A histidine on one of the target's helices is the landmark of this site, offering both a ring to lie against and nitrogens for hydrogen bonding. The target is an antibiotic biosynthesis monooxygenase from Nitrososphaerota, and the binder is an 85-residue minibinder. Every structure and binding effect here is computed, not measured.

Target sequence: MVVIMLDAKIKPGMLDDFKNWITESNKVISKFDGFVSRRLLESMDGSHRVLVEFQTHEQLIRMSQSPEHQTVHKQGQELRESGPTPTMYKVIAE

Starting binder: NKGKKVTVTLPDFEGKRPATITAIVYDKGPVYPFVRYINKKGEPLYMMFEVYLDANMSLAELERKIRAEYEKNRPKFKAEYRRNQ

Predicted starting complex, target first:
């Protein structure tokens, strides 16, 4: 299991558009082998992160380097002020 | 070079085996190459960075930009590599 956490710095006023983009892009991303979950999270202080989980690093890499991903990523970039800044984790306990 | 896998090979932090970076660009914009290291337990470690690439760049230009951006991230990756032995 591999987890990637992406800091989401969403442009002011674009949260609803970003939520819609997550929902629509998930229809594309979820079809890749090894997909587990992709979720937009909001903290108590109002900051946002996207949490992505795949079964293996190789499956995550294949998805991330696909033309389908680069297309939806470019759309998402129009809604961000900056980033995303990714951090990769492996699952060491569950 | 639309959709072509670009591979850059560099010495790892111990100088014993190569570290590999792979990236693919289909148009232009930010892409996220992965660098792969092998730790002392024989386990792969993957580290990611952002680079702005254009599919119309030559292979040599793509490699140079990937390598330059990797060098900016190298101190961070070295620390992460050392923590994951």
């Amino acid at each position: 299991m591999v987890v990637i956490m992406l800091d989401a710095k969403i442009k002011p006023g674009m949260l609803d558009d970003f939520k819609n983009w997550i929902t629509e892009s998930n229809k594309v991303i979820s079809k890749f082998d090894g997909f587990v979950s992709r979720r937009l999270l909001e903290s108590m202080d109002g900051s946002h992160r996207v949490l992505v989980e795949f079964q293996t690093h190789e499956q995550l890499i294949r998805m991330s380097q696909s033309p389908e991903h680069q297309t939806v990523h470019k759309q998402g970039q129009e809604l961000r002020e900056s980033g995303p800044t990714p951090t990769m984790y492996k699952v060491i306990a569950e | 070079n639309k959709g072509k896998k670009v591979t850059v090979t560099l010495p790892d932090f111990e100088g014993k085996r190569p570290a590999t970076i792979t990236a693919i660009v289909y148009d232009k914009g930010p892409v996220y190459p992965f660098v792969r290291y092998i730790n002392k337990k024989g386990e792969p470690l993957y580290m990611m960075f952002e680079v702005y690439l254009d599919a119309n760049m030559s292979l040599a230009e793509l490699e140079r930009k990937i390598r330059a951006e990797y060098e900016k991230n190298r101190p961070k990756f070295k620390a992460e590599y050392r923590r994951n032995q």

That histidine is H73. The starting binder lies along the target from H57 to K74 and reaches its strand residues I4, P86 and M88.

## Trial 1: N84Q

Binder N84, in the helix, makes no lasting contact with the target. Next to the starting design, the N84Q variant is predicted to bind about equally well. The longer amide finds no partner either, and the start remains the working design.

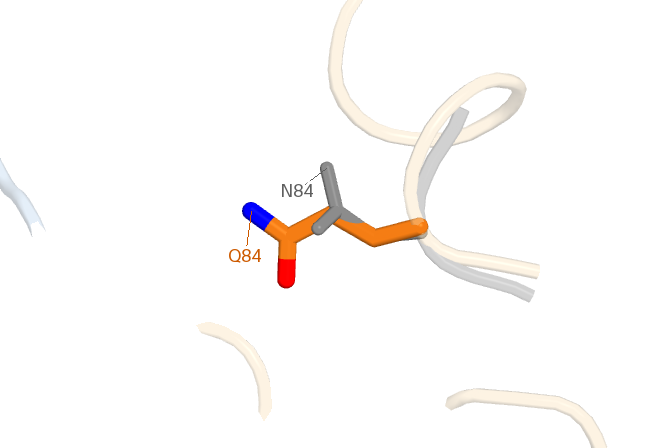
N84Q, with the old side chain gray and the new one orange; target residues, blue in close-ups, are too distant to appear. Each close-up shows one of several predicted models, with close polar atoms joined by dashes; the text follows the consensus of the predictions, so the two can differ.

## Trial 2: Y26D

Binder loop residue Y26 rests against target S66, P67 and Q70, hydrogen bonding to the Q65 backbone through its hydroxyl and to Q70 through its own backbone. The binder bearing Y26D is predicted to engage the target far less tightly than the working design. No reliable bound arrangement emerges. Aspartate, short and charged, probably replaces neither the ring's surface nor its donor group.

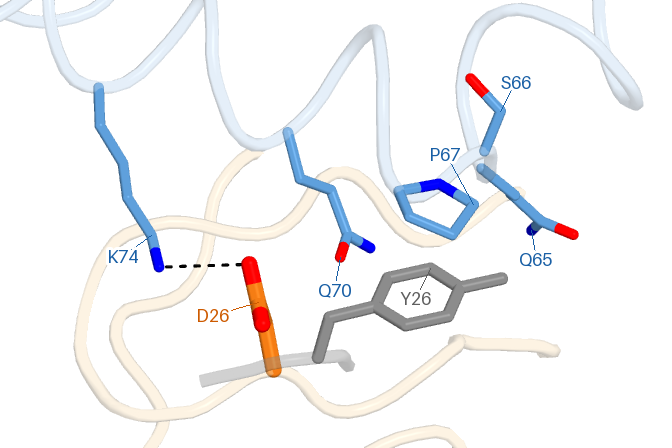
Y26D with target Q65, S66, P67, Q70 and K74.

## Trial 3: Y26R

Arginine now replaces the same tyrosine, which spans target Q65 to Q70. With Y26R, the modelled complex seems about as tightly bound, so Y26 stays. Arginine keeps the bond to the Q65 backbone, lies along P67 and Q70, and bonds to Q70 through its side chain. A long hydrogen bond donor can apparently stand in for tyrosine.

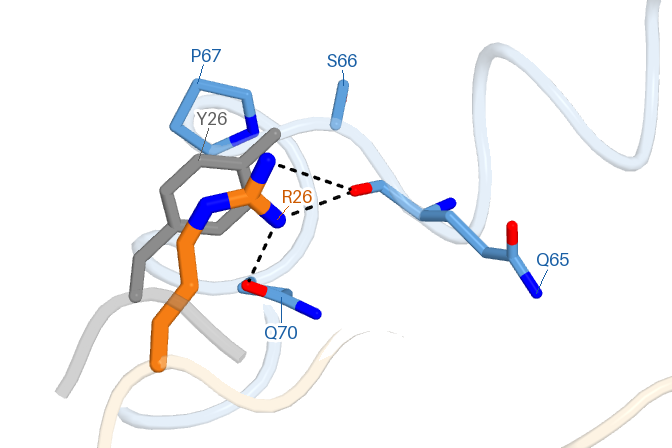
Y26R with target Q65, S66, P67 and Q70.

## Trial 4: Y26M

Y26M puts a flexible thioether where the phenol meets target Q65, S66, P67 and Q70. Predicted binding trails that of the working design. Methionine still touches P67 and Q70 but cannot donate to the Q65 backbone. Tyrosine and arginine both can, which suggests that this bond matters.

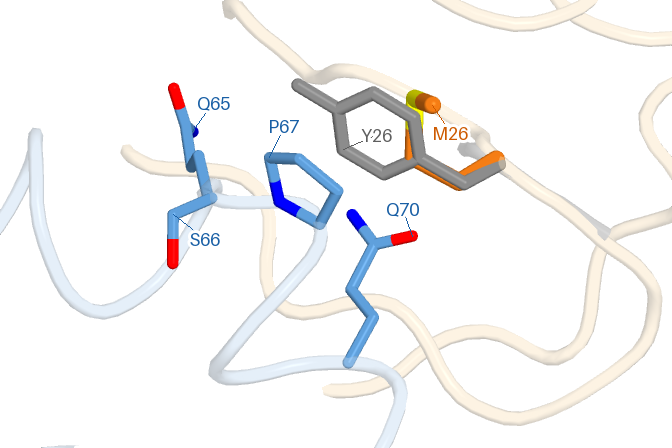
Y26M with target Q65, S66, P67 and Q70.

## Trial 5: Y32F

Binder loop residue Y32 leans on target H73 and hydrogen bonds to it. The Y32F variant shows better predicted binding and becomes the working design. F32 touches target H69 and H73, and its backbone bonds to Q65. Binder E50 takes over bonding to H73, while binder D27 loses its salt bridge to target K74. The likely explanation is that this spot prefers a side chain without a polar tip.

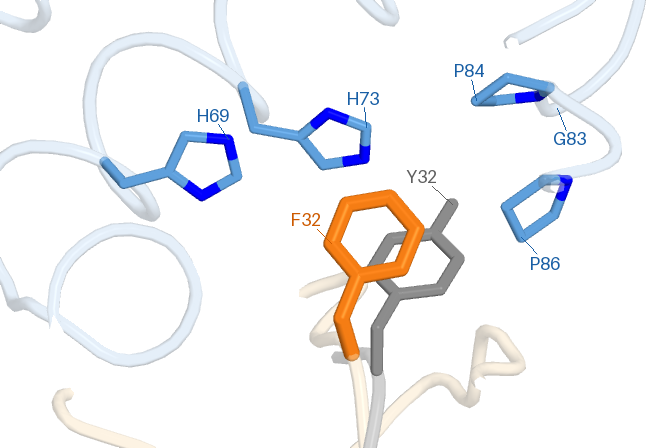
Y32F with target H69, H73, G83, P84 and P86.

## Trial 6: E50Q

E50Q neutralizes the binder loop glutamate that now bonds to target H73. What follows is a predicted gain in binding, and the mutation is carried forward with Y32F. Q50 keeps the H73 bond and adds one to the backbone of target G83. An amide can donate to a backbone carbonyl where a carboxylate cannot, which plausibly explains the gain.

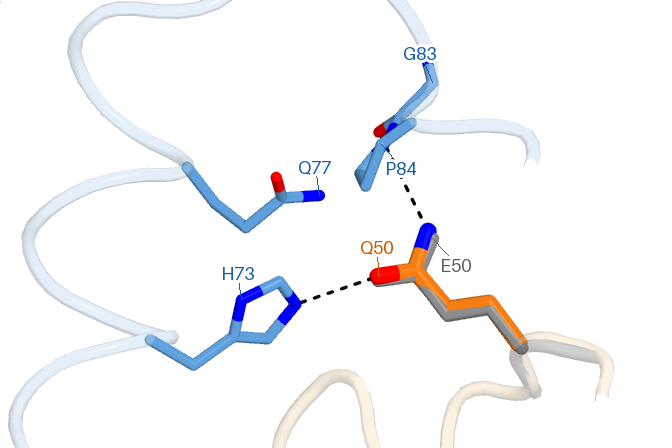
E50Q with target H73, Q77, G83 and P84.

## Trial 7: F49I

Binder loop residue F49 only grazes target P86. Compared with the working design, the F49I variant is predicted to bind worse. Isoleucine makes no stable target contact, binder M48 leaves target M88, and binder K76 loses its bond to the P86 backbone. The ring may act indirectly, by positioning its neighbours.

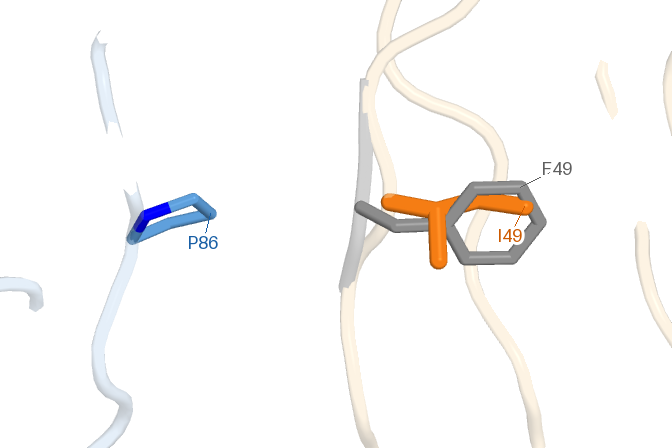
F49I with target P86.

## Trial 8: I24T

Binder loop residue I24 bonds to target Q70 through its backbone. The binder bearing I24T is expected to hold the target less tightly than the working design. The bond survives, while binder F34 trades target Q65 for M88. These contacts do not clearly explain the loss.

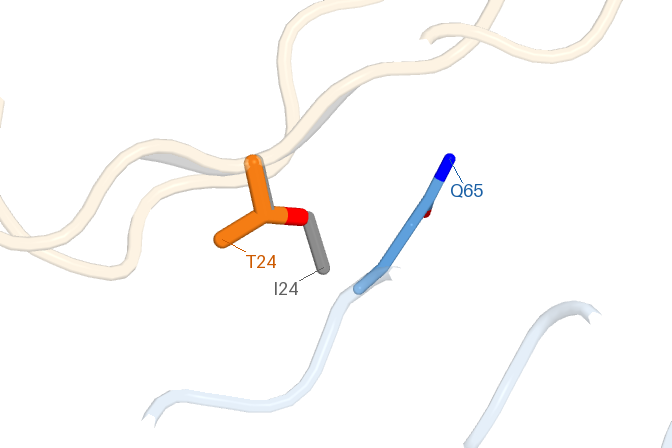
I24T with target Q65.

## Trial 9: F34E

F34, on a binder strand, covers target I61, S64 and Q65. With F34E, the modelled complex seems more loosely bound. Glutamate bonds to target H57 and still touches I61, but gives up S64 and Q65, and binder Y46 slips off I61. The new bond probably cannot repay the cost of placing a charge against nonpolar surface.

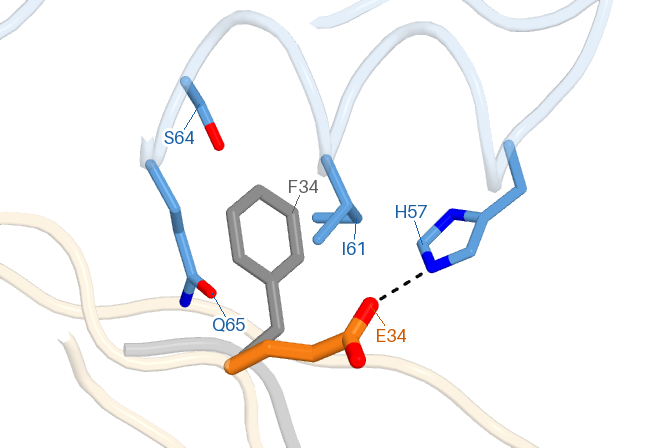
F34E with target H57, I61, S64 and Q65.

## Trial 10: P33Y

Binder loop residue P33 just brushes target Q65. Predicted binding by the P33Y variant resembles that of the working design, so proline stays. Tyrosine finds no lasting partner. Binder T22 and I24 gain contacts with Q65, perhaps offsetting the lost bonds from binder F32 to Q65 and from binder K76 to target P86.

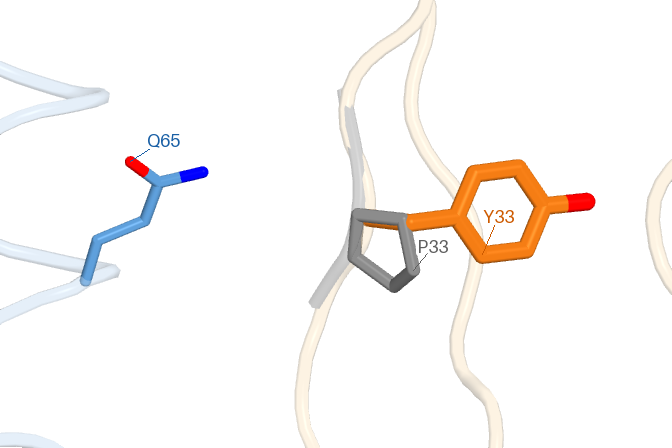
P33Y with target Q65.

## Trial 11: Y46L

Binder strand residue Y46 sits against target H57 and I61. The Y46L variant shows essentially unchanged predicted binding and is not kept. Leucine holds those contacts and adds target M88, while binder R36 forms a salt bridge with target E58. Nonpolar bulk appears sufficient here, even without a ring.

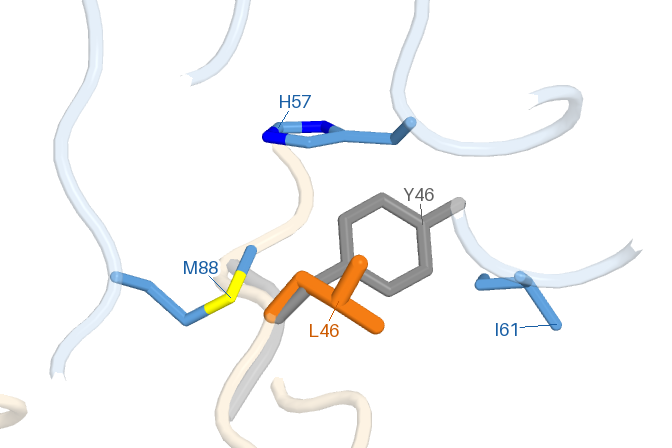
Y46L with target H57, I61 and M88.

## Trial 12: F32I

F32I replaces the binder ring now nestled among target H69, H73, P84 and P86. The computed result is no net effect on binding, and F32 stays. Isoleucine retains only the H73 contact and the backbone bond to target Q65, while binder P30 gains target K74. The ring's wider reach thus seems dispensable if the side chain remains hydrophobic.

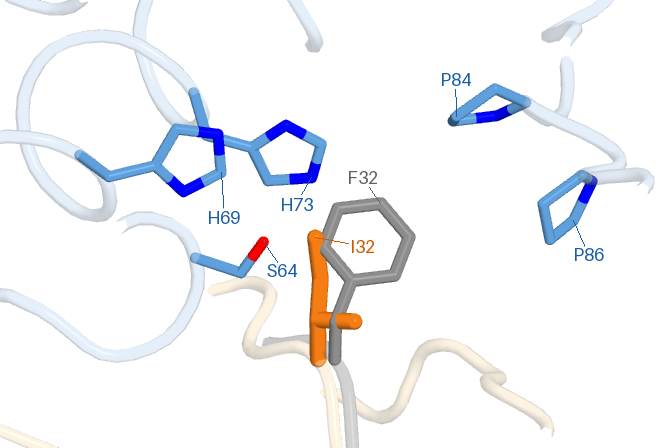
F32I with target S64, H69, H73, P84 and P86.

## Trial 13: F32Y

F32Y returns the hydroxyl to that ring between the target's histidines and prolines, this time with binder Q50 present. Next to the working design, the variant is predicted to bind worse. Tyrosine keeps target H69, H73 and Q65 but loses P84 and P86. Isoleucine loses those prolines without penalty, so the cost more likely lies in accommodating the hydroxyl.

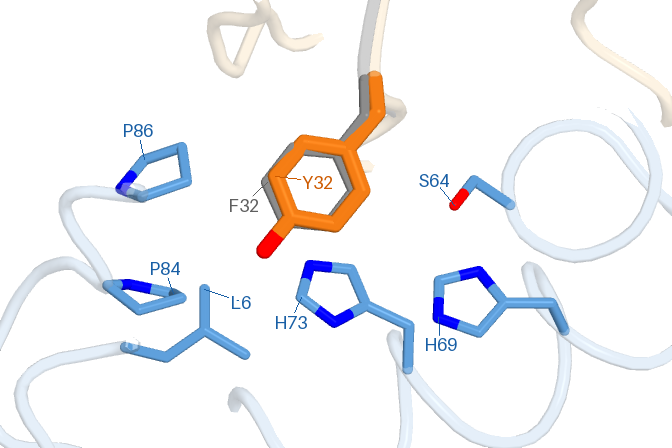
F32Y with target L6, S64, H69, H73, P84 and P86.

## Trial 14: I24P

Proline replaces binder I24, whose backbone bonds to target Q70. The binder bearing I24P is predicted to engage the target far less tightly. P24 touches target Q65, but the backbone bonds from binder positions 24 and 26 to Q70 vanish, and new bonds from binder Q50 and Y52 to target Q77 do not compensate. Proline lacks a backbone NH and restricts the chain, so it probably distorts this loop.

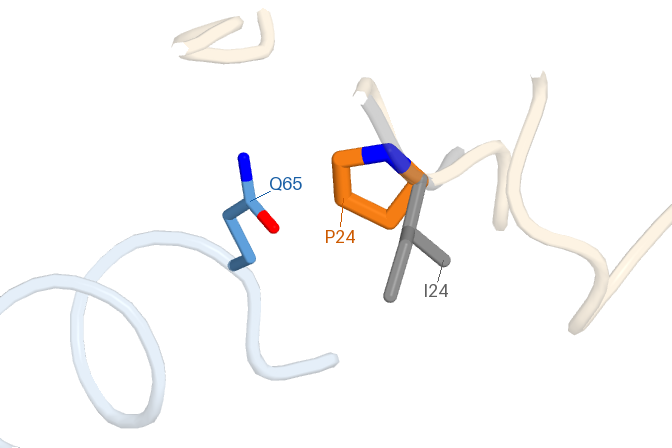
I24P with target Q65.

## Trial 15: Q50S

Binder Q50 bridges target H73 and the G83 backbone. With Q50S, the computed complex seems more loosely bound. Serine makes no steady contact, presumably being too short to reach either partner. The salt bridge from binder D27 to target K74 returns but does not make up the difference.

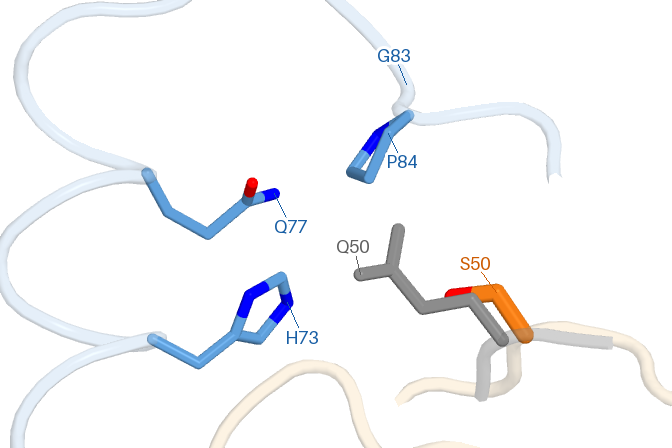
Q50S with target H73, Q77, G83 and P84.

## Trial 16: Y46Q

Y46Q puts an amide where the binder's ring meets target H57 and I61. Predicted binding falls behind that of the working design. Glutamine keeps H57 but loses I61. Since tyrosine and leucine both reach I61, nonpolar cover of that residue is probably what this position supplies.

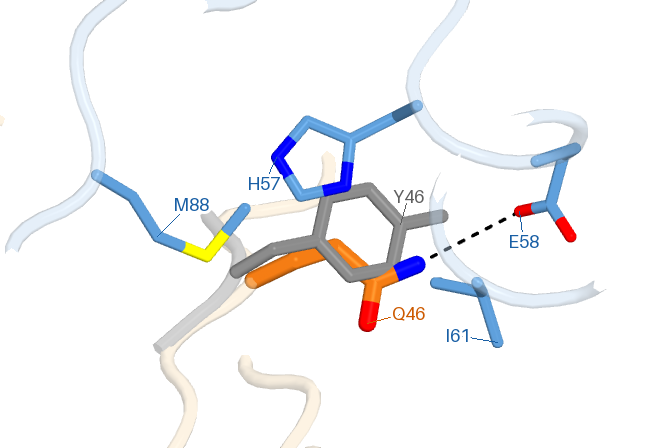
Y46Q with target H57, E58, I61 and M88.

## The final design

The best design overall is Y32F+E50Q, predicted to bind far better than the start, with a confidently modelled interface.

Final sequence: NKGKKVTVTLPDFEGKRPATITAIVYDKGPVFPFVRYINKKGEPLYMMFQVYLDANMSLAELERKIRAEYEKNRPKFKAEYRRNQ

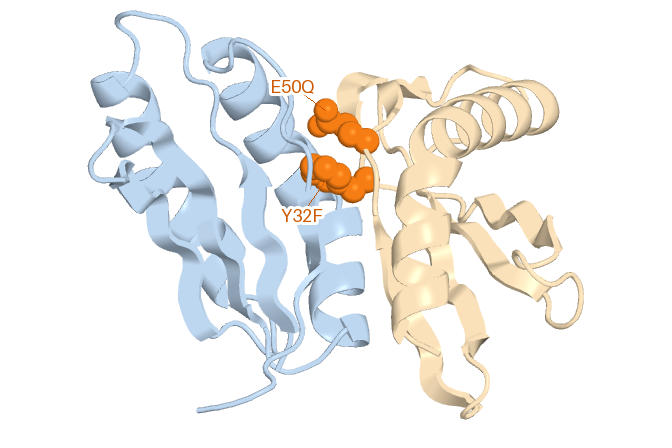
The whole final complex, with the target pale blue, the binder pale orange and the side chains changed by Y32F+E50Q as orange spheres.

Around target H73, the predictions favor dividing the work between a hydrophobic residue at binder position 32 (phenylalanine or isoleucine) and a glutamine at 50 that bonds to both H73 and the target's G83 backbone. Over target I61 they favor nonpolar bulk, with phenylalanine at binder position 34 and tyrosine or leucine at 46. Binder position 26 does best with a long donor, tyrosine or arginine, that reaches the target's Q65 backbone. Binder M48 covers target I4, P86 and M88, though no trial varies it.

The predictions also favor keeping binder I24 and F49, despite their scant side-chain contact with the target. In the binder, they argue most strongly against proline at 24 and aspartate at 26, and also against methionine at 26, a ring hydroxyl at 32, glutamate at 34, glutamine at 46, and a short or acidic residue at 50.